# Mutating a minibinder against a SET domain-containing protein

The target was a SET domain-containing protein from Candidatus Kaiserbacteria.

Target sequence: MSNGTEKVGPQKEGVGEEVEIKDSAIEGRGVFATRDFHIGETVFVWDTSHEVNENAVKTLPAEDARYLTRHNGKYFLMPEPMRYMNHSCEANTRPENGKDVATREIKAGEEITSDYRPQLLKGERLVCSCGTLSCQGFIIGIAD

Starting sequence of the 80-residue minibinder: MKFKLEVEFEGKIYTFHIKRLAPDRFLIHLEDPDFGTLKVWATRNPDGTFEVEIVEAEDPNSEGLVEALKEASERNLRPQ

All structures and changes in binding described here were predicted by computation, not measured.

## Step 1: H29F

Where H29F was made, the binder's predicted affinity climbed. On the binder's third strand, H29 had only grazed target R66, whereas phenylalanine settled against the target's helical residues A62, A65 and R66. Alanine methyl groups and the hydrocarbon stem of an arginine offer a nonpolar surface, which probably suited a phenyl ring better than the more polar histidine.

Elsewhere, binder F3 gained packing against target Q119, binder K4 a salt bridge to target E27, and binder L21 a backbone hydrogen bond to target R70. This variant became the reference, the running best on which further mutations were made and judged.

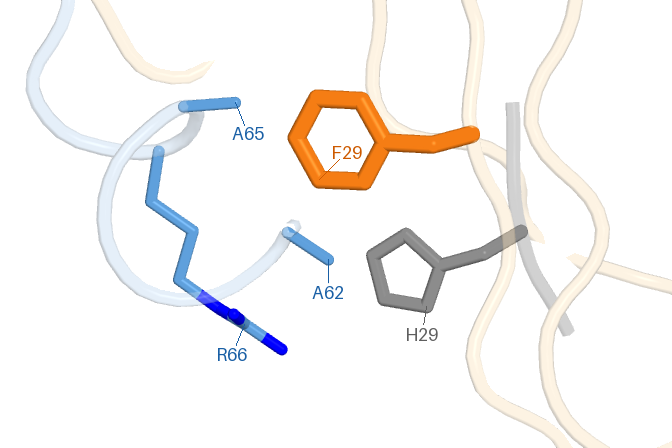
H29F beside target A62, A65 and R66, with the old side chain in gray, the new one in orange and target residues in blue. Here and below, any dashes link polar atoms that lie close in one sampled model; only those that persist from model to model count as bonds in the text.

## Step 2: E53Q

In the predictions, E53Q appeared to compromise binding. E53, on the binder's fifth strand, had formed a salt bridge with target K58, but glutamine found no lasting partner on the target. Binder F3 also lost its packing against target I139. Because glutamine is nearly the same size and shape as glutamate, the missing negative charge was the likeliest cause. The reference kept E53.

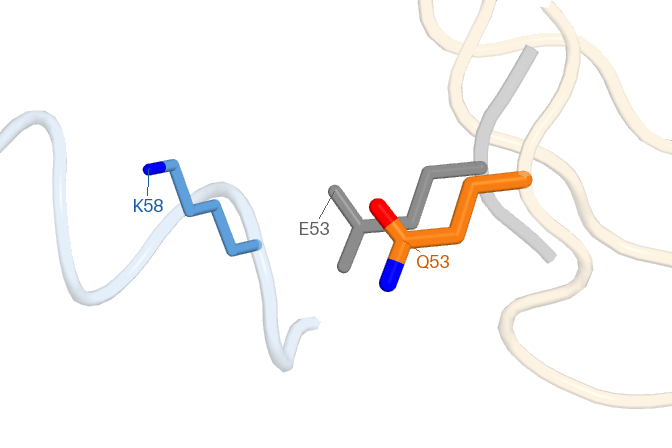
E53Q shown with target K58.

## Step 3: L21I+F26H+L77D

The computed verdict on L21I+F26H+L77D was greatly reduced binding. The variant could not be placed reliably on the target, so only the old contacts offered clues. L21, on the binder's second strand, had rested against target V57 and Y75, with backbone hydrogen bonds to target R70 and Y75. Binder F26, on the third strand, had just brushed target E124, while binder L77, in a loop, had packed against target E124 and L126.

Aspartate would be a poor neighbor for that glutamate and leucine, but with the mutations made together, none could be blamed individually. All were discarded.

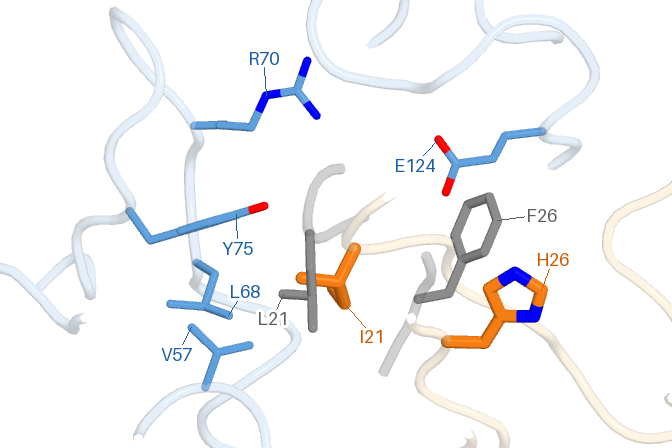
L21I+F26H shown with target V57, L68, R70, Y75 and E124.

## Step 4: R44F

R44F: a far worse binder, by prediction. From the binder's fourth strand, R44 had made a salt bridge with target E124; with phenylalanine there, no dependable arrangement of the complex emerged. A phenyl ring supplies neither positive charge nor hydrogen-bond donors, so the loss of that pairing plausibly contributed. The reference retained R44.

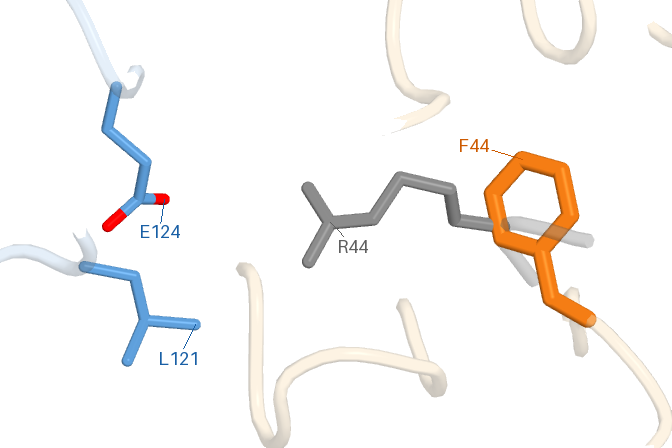
R44F near target L121 and E124.

## Step 5: K39T

K39T weakened predicted binding. K39, also on the binder's fourth strand, had donated hydrogen bonds to the backbone of target K58 and L60. Threonine packed against target A62 instead, probably being too short to reach those carbonyl oxygens.

The effects spread. Binder H17 gained a hydrogen bond and packing with target E27, and binder L27 met target A65, but binder K2 lost its contacts with target Y84 and Y116. The new contacts apparently did not repay the losses, and the mutation was dropped.

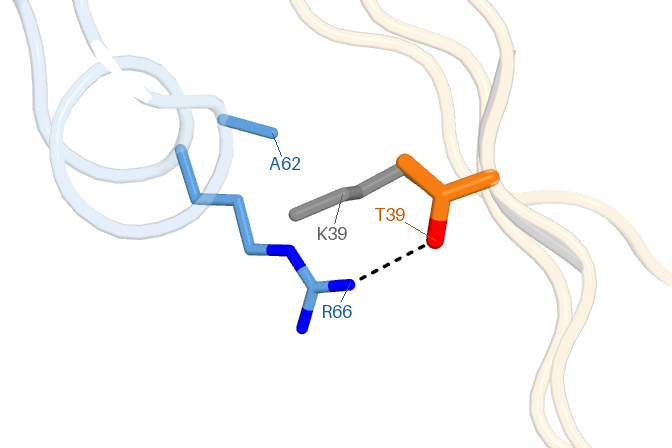
K39T with target A62 and R66, the old binder superimposed on the new pose.

## Step 6: K39Y

Following K39Y, the binder was predicted to hold the target more weakly. Like threonine, tyrosine exchanged the hydrogen bonds to the backbone of target K58 and L60 for packing against target A62. Binder H17 gained a hydrogen bond to target E27 and binder L21 met target L68, while binder F3 and E31 lost their packing against target Q119 and A62, respectively.

With both a small and a large replacement falling short, lysine's charged tip on a flexible stem seemed to matter more than bulk. The reference was unchanged.

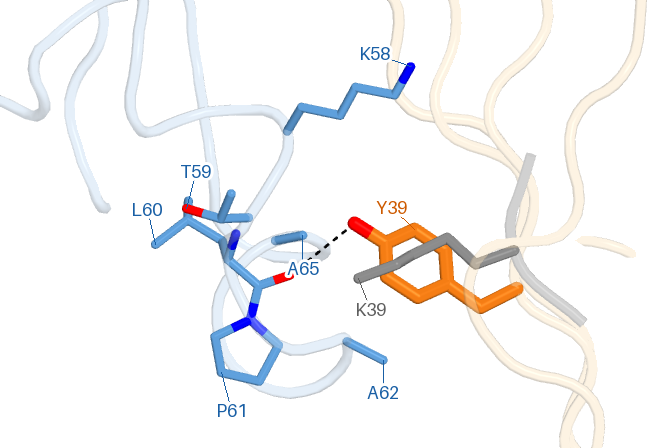
K39Y alongside target K58, T59, L60, P61, A62 and A65.

## Step 7: L77I

Where L77I was made, predicted affinity fell steeply. Leucine in this binder loop had lain against target E124 and L126, but the isoleucine variant had no trustworthy placement. The residues are equally large and both hydrophobic, with isoleucine branching closer to the backbone. The site may therefore have required leucine's particular shape, although the contacts did not explain so large a loss. L77 stayed.

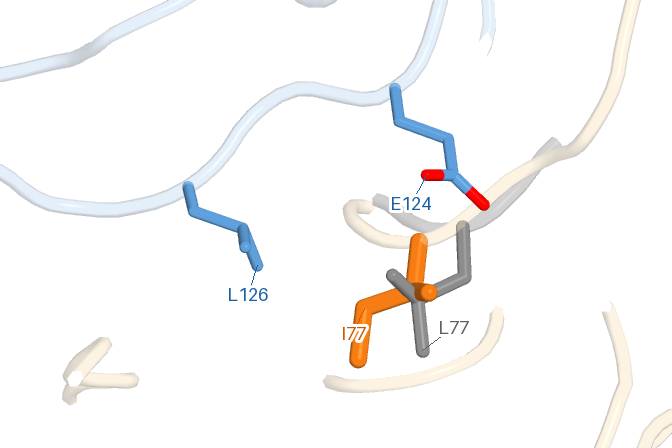
L77I next to target E124 and L126.

## Step 8: L21A

According to the calculations, L21A appeared to impair binding. Binder L21 had packed against target V57 and Y75 and made backbone hydrogen bonds to target R70 and Y75. Alanine only skimmed target L68 and Y75, and the salt bridge from binder E53 to target K58 disappeared too.

Alanine has the same backbone groups as leucine, so the larger side chain may have helped hold the second strand where those hydrogen bonds could form. The reference kept L21.

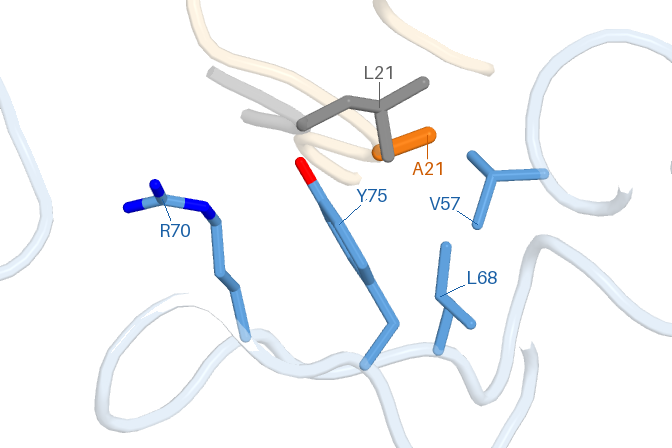
L21A among target V57, L68, R70 and Y75.

## Step 9: L77K

The predicted verdict on L77K was sharply reduced binding. Leucine's packing against target E124 and L126 gave way to a complex too uncertain to interpret. Lysine could in principle pair with the glutamate, but it puts a charge where a compact nonpolar group had been. Taken with L77I, this suggested that the position needed a close steric fit, which neither complementary charge nor hydrophobicity alone supplied. The mutation was set aside.

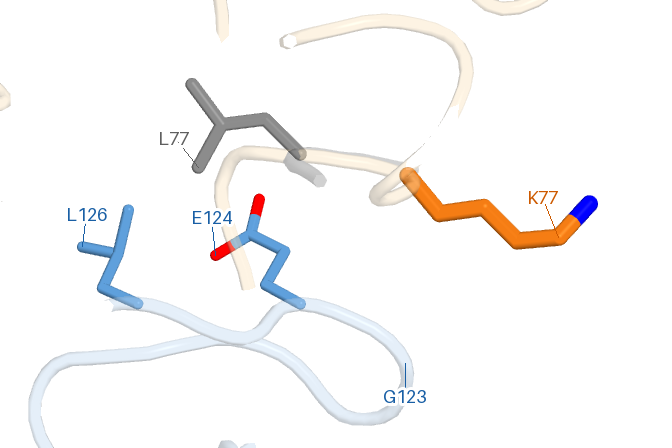
L77K with target G123, E124 and L126, the variant superimposed on the earlier design's pose.

## Step 10: F26R

F26R: a much poorer binder in the predictions. Binder F26 had made only glancing contact with target E124, yet the arginine variant could not be positioned with confidence. So faint a contact did not account for the result. One possibility was that the ring supported the binder's own fold around the third strand, a job for which a charged side chain is ill suited. F26 remained in the reference.

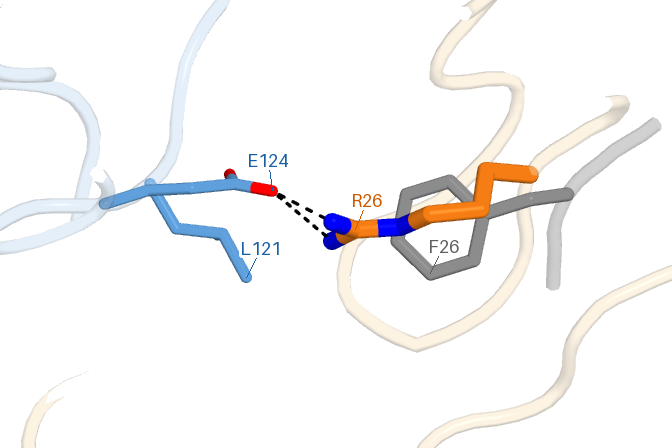
F26R near target L121 and E124.

## Step 11: K2Y+R20S+E53I

K2Y+R20S+E53I severely weakened predicted binding, leaving no reliable bound structure. K2, in the binder's N-terminal loop, had hydrogen-bonded to target R29, Y84, N86 and Y116 and packed against Y84. Binder R20, on the second strand, had leaned on target L121 and formed a salt bridge with target E124, while binder E53 had paired with target K58.

Every mutation removed a charge engaged with the target, which probably contributed, though their separate costs could not be resolved. None was carried forward.

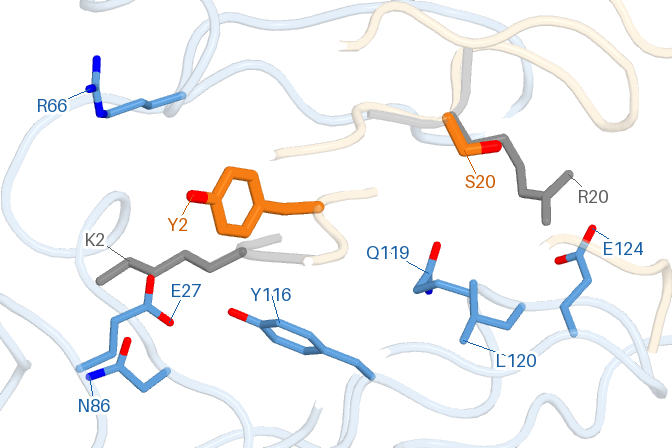
K2Y+R20S with target E27, R66, N86, Y116, Q119, L120 and E124, the variant superimposed on the earlier design's pose.

## Step 12: K2R

Following K2R, the binder was expected to bind the target more strongly. Arginine preserved the hydrogen bonds to target N86 and Y116 and the packing against target Y84. It traded lysine's bonds to the backbone of target R29 and Y84 for bonding to that of target R83, and added packing against target Y67.

Its flat guanidinium group can both donate hydrogen bonds and lie against aromatic rings, which may have suited this tyrosine-lined site. The reference now carried K2R+H29F.

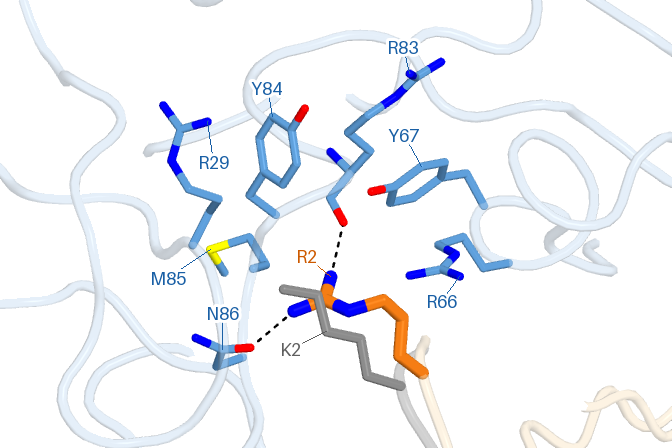
K2R amid target R29, R66, Y67, R83, Y84, M85 and N86.

## Step 13: W41F

Where W41F was introduced, computed affinity rose. On the binder's fourth strand, tryptophan had packed against V57 and K58 of a target helix, whereas phenylalanine kept only K58. The contacts alone did not explain the gain, though the smaller ring may have fitted more comfortably against the lysine's hydrocarbon stem. The reference became K2R+H29F+W41F.

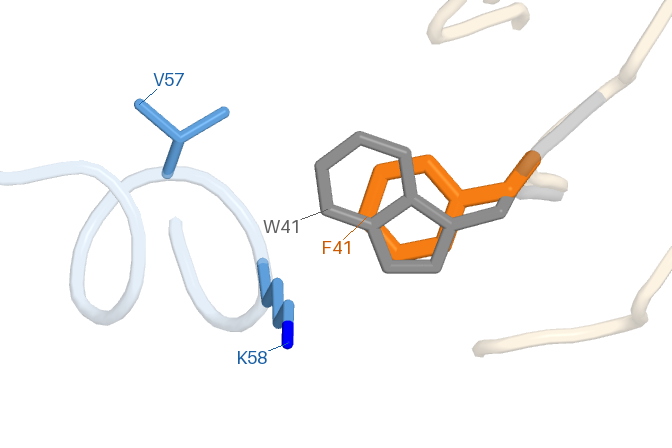
W41F beside target V57 and K58.

## Step 14: R2K+K19F+R78Q

In the predictions, R2K+K19F+R78Q appeared to boost binding. On the binder's second strand, K19 had packed against target R66 and L68 and hydrogen-bonded to their backbone. Phenylalanine instead spread across the target's strand residues L68, T69, R70 and Y75. The restored binder K2 again bonded to target R29, Y84, N86 and Y116, giving up arginine's contacts with target Y67, R83 and M85. Binder loop residue 78 only brushed target K122, G123 and E124, before and after.

Elsewhere, binder M1 gained a backbone hydrogen bond with target L68, and binder L21 lost its packing against target V57. The new aromatic packing was a plausible source of the gain, but no variant isolated it, and the step did not show that lysine beat arginine at position 2. All three mutations entered the reference.

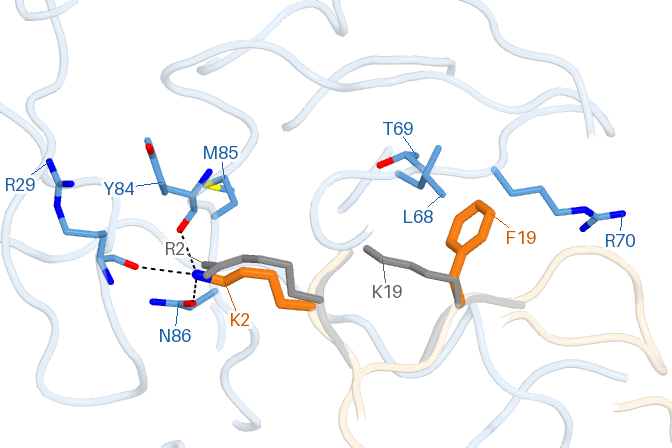
R2K+K19F with target R29, L68, T69, R70, Y84, M85 and N86.

## Step 15: K39E

The computed verdict on K39E was much reduced binding. Binder K39 had hydrogen-bonded to the backbone of target K58 and L60, whereas glutamate scarcely reached target V57, K58 and L60. Binder K2 and R20 gained some packing, but binder F3, I18 and N76 lost theirs against target I139, L126 and R125, respectively.

Like threonine and tyrosine, glutamate lacks lysine's ammonium group. Its negative charge may also have been repelled by the carbonyl oxygens, which would fit the larger penalty. K39 was retained.

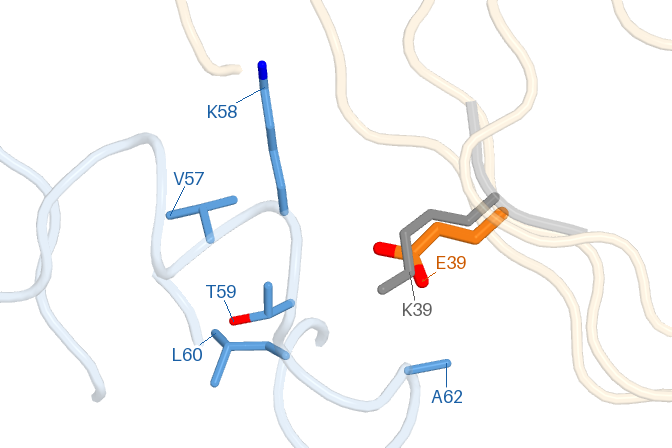
K39E alongside target V57, K58, T59, L60 and A62.

## Step 16: Q80R

Q80R: essentially no change in predicted binding. The binder's C-terminal residue kept its backbone hydrogen bond and packing with target K122, and arginine added packing against target G123. A bond between backbones needs no particular side chain, which probably explained the tolerance. The reference kept Q80.

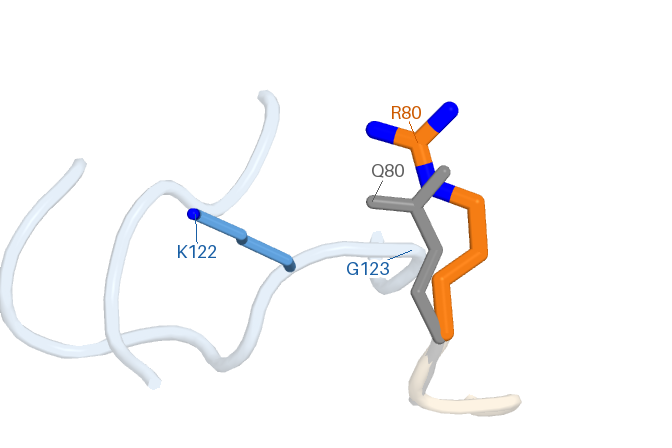
Q80R next to target K122 and G123.

## Step 17: F41Y

F41Y had no appreciable effect on predicted binding. Either ring at binder position 41 lay against target K58, and tyrosine's hydroxyl gained no hydrogen bond to the target. The shared ring seemed to do the work, and the reference kept F41.

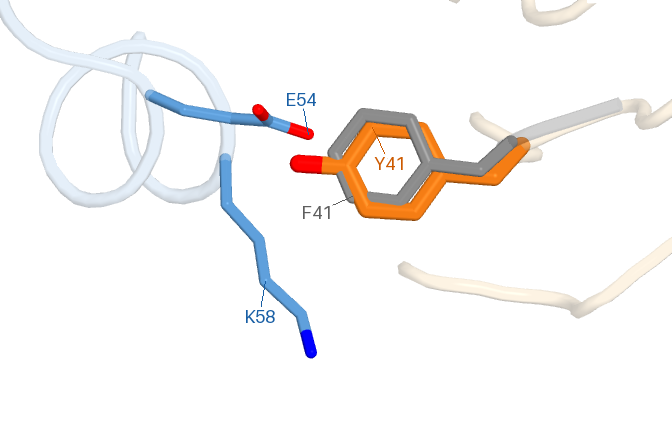
F41Y near target E54 and K58.

## The final design and what the target wanted

The best design was the reference from step 14, which differed from the start by K19F+H29F+W41F+R78Q. It was predicted to bind far better than the starting design, with a confidently modelled interface.

Final sequence: MKFKLEVEFEGKIYTFHIFRLAPDRFLIFLEDPDFGTLKVFATRNPDGTFEVEIVEAEDPNSEGLVEALKEASERNLQPQ

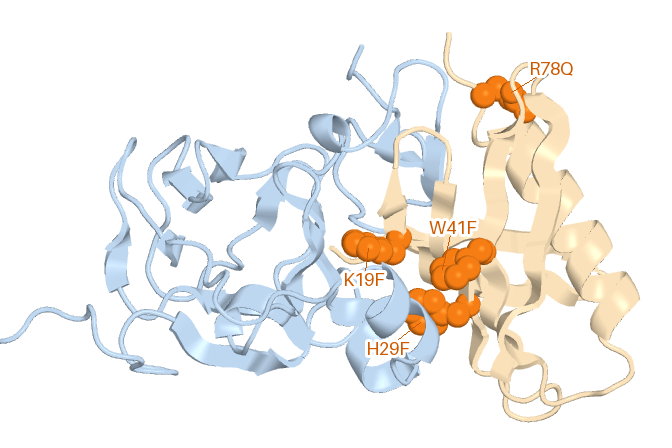
The whole final complex, with the target in pale blue, the binder in pale orange and side chains that differ from the start as orange spheres.

The predictions favored phenylalanine at binder position 29, against target A62, A65 and R66, and phenylalanine or tyrosine at position 41, against target K58. Binder F19, on the target's strands, was favored as part of a combined change. Leucine was preferred at binder position 21, by target Y75, and especially at 77, by target E124 and L126.

Around this packing, the predictions favored well-placed charges: binder K39 for the backbone of target K58 and L60, binder R44 for target E124, and binder E53 for target K58. Binder position 2 suited a long, positive hydrogen-bond donor, with arginine ahead in the only direct comparison. Binder F3 and K4 also contacted the target but were never varied, and binder R20 was changed only in combination.

The changes to avoid, by these predictions, were removing or reversing the charges at binder positions 39, 44 and 53, trimming binder L21, replacing binder L77 even with isoleucine, and putting arginine in place of binder F26, however slight its contact with the target.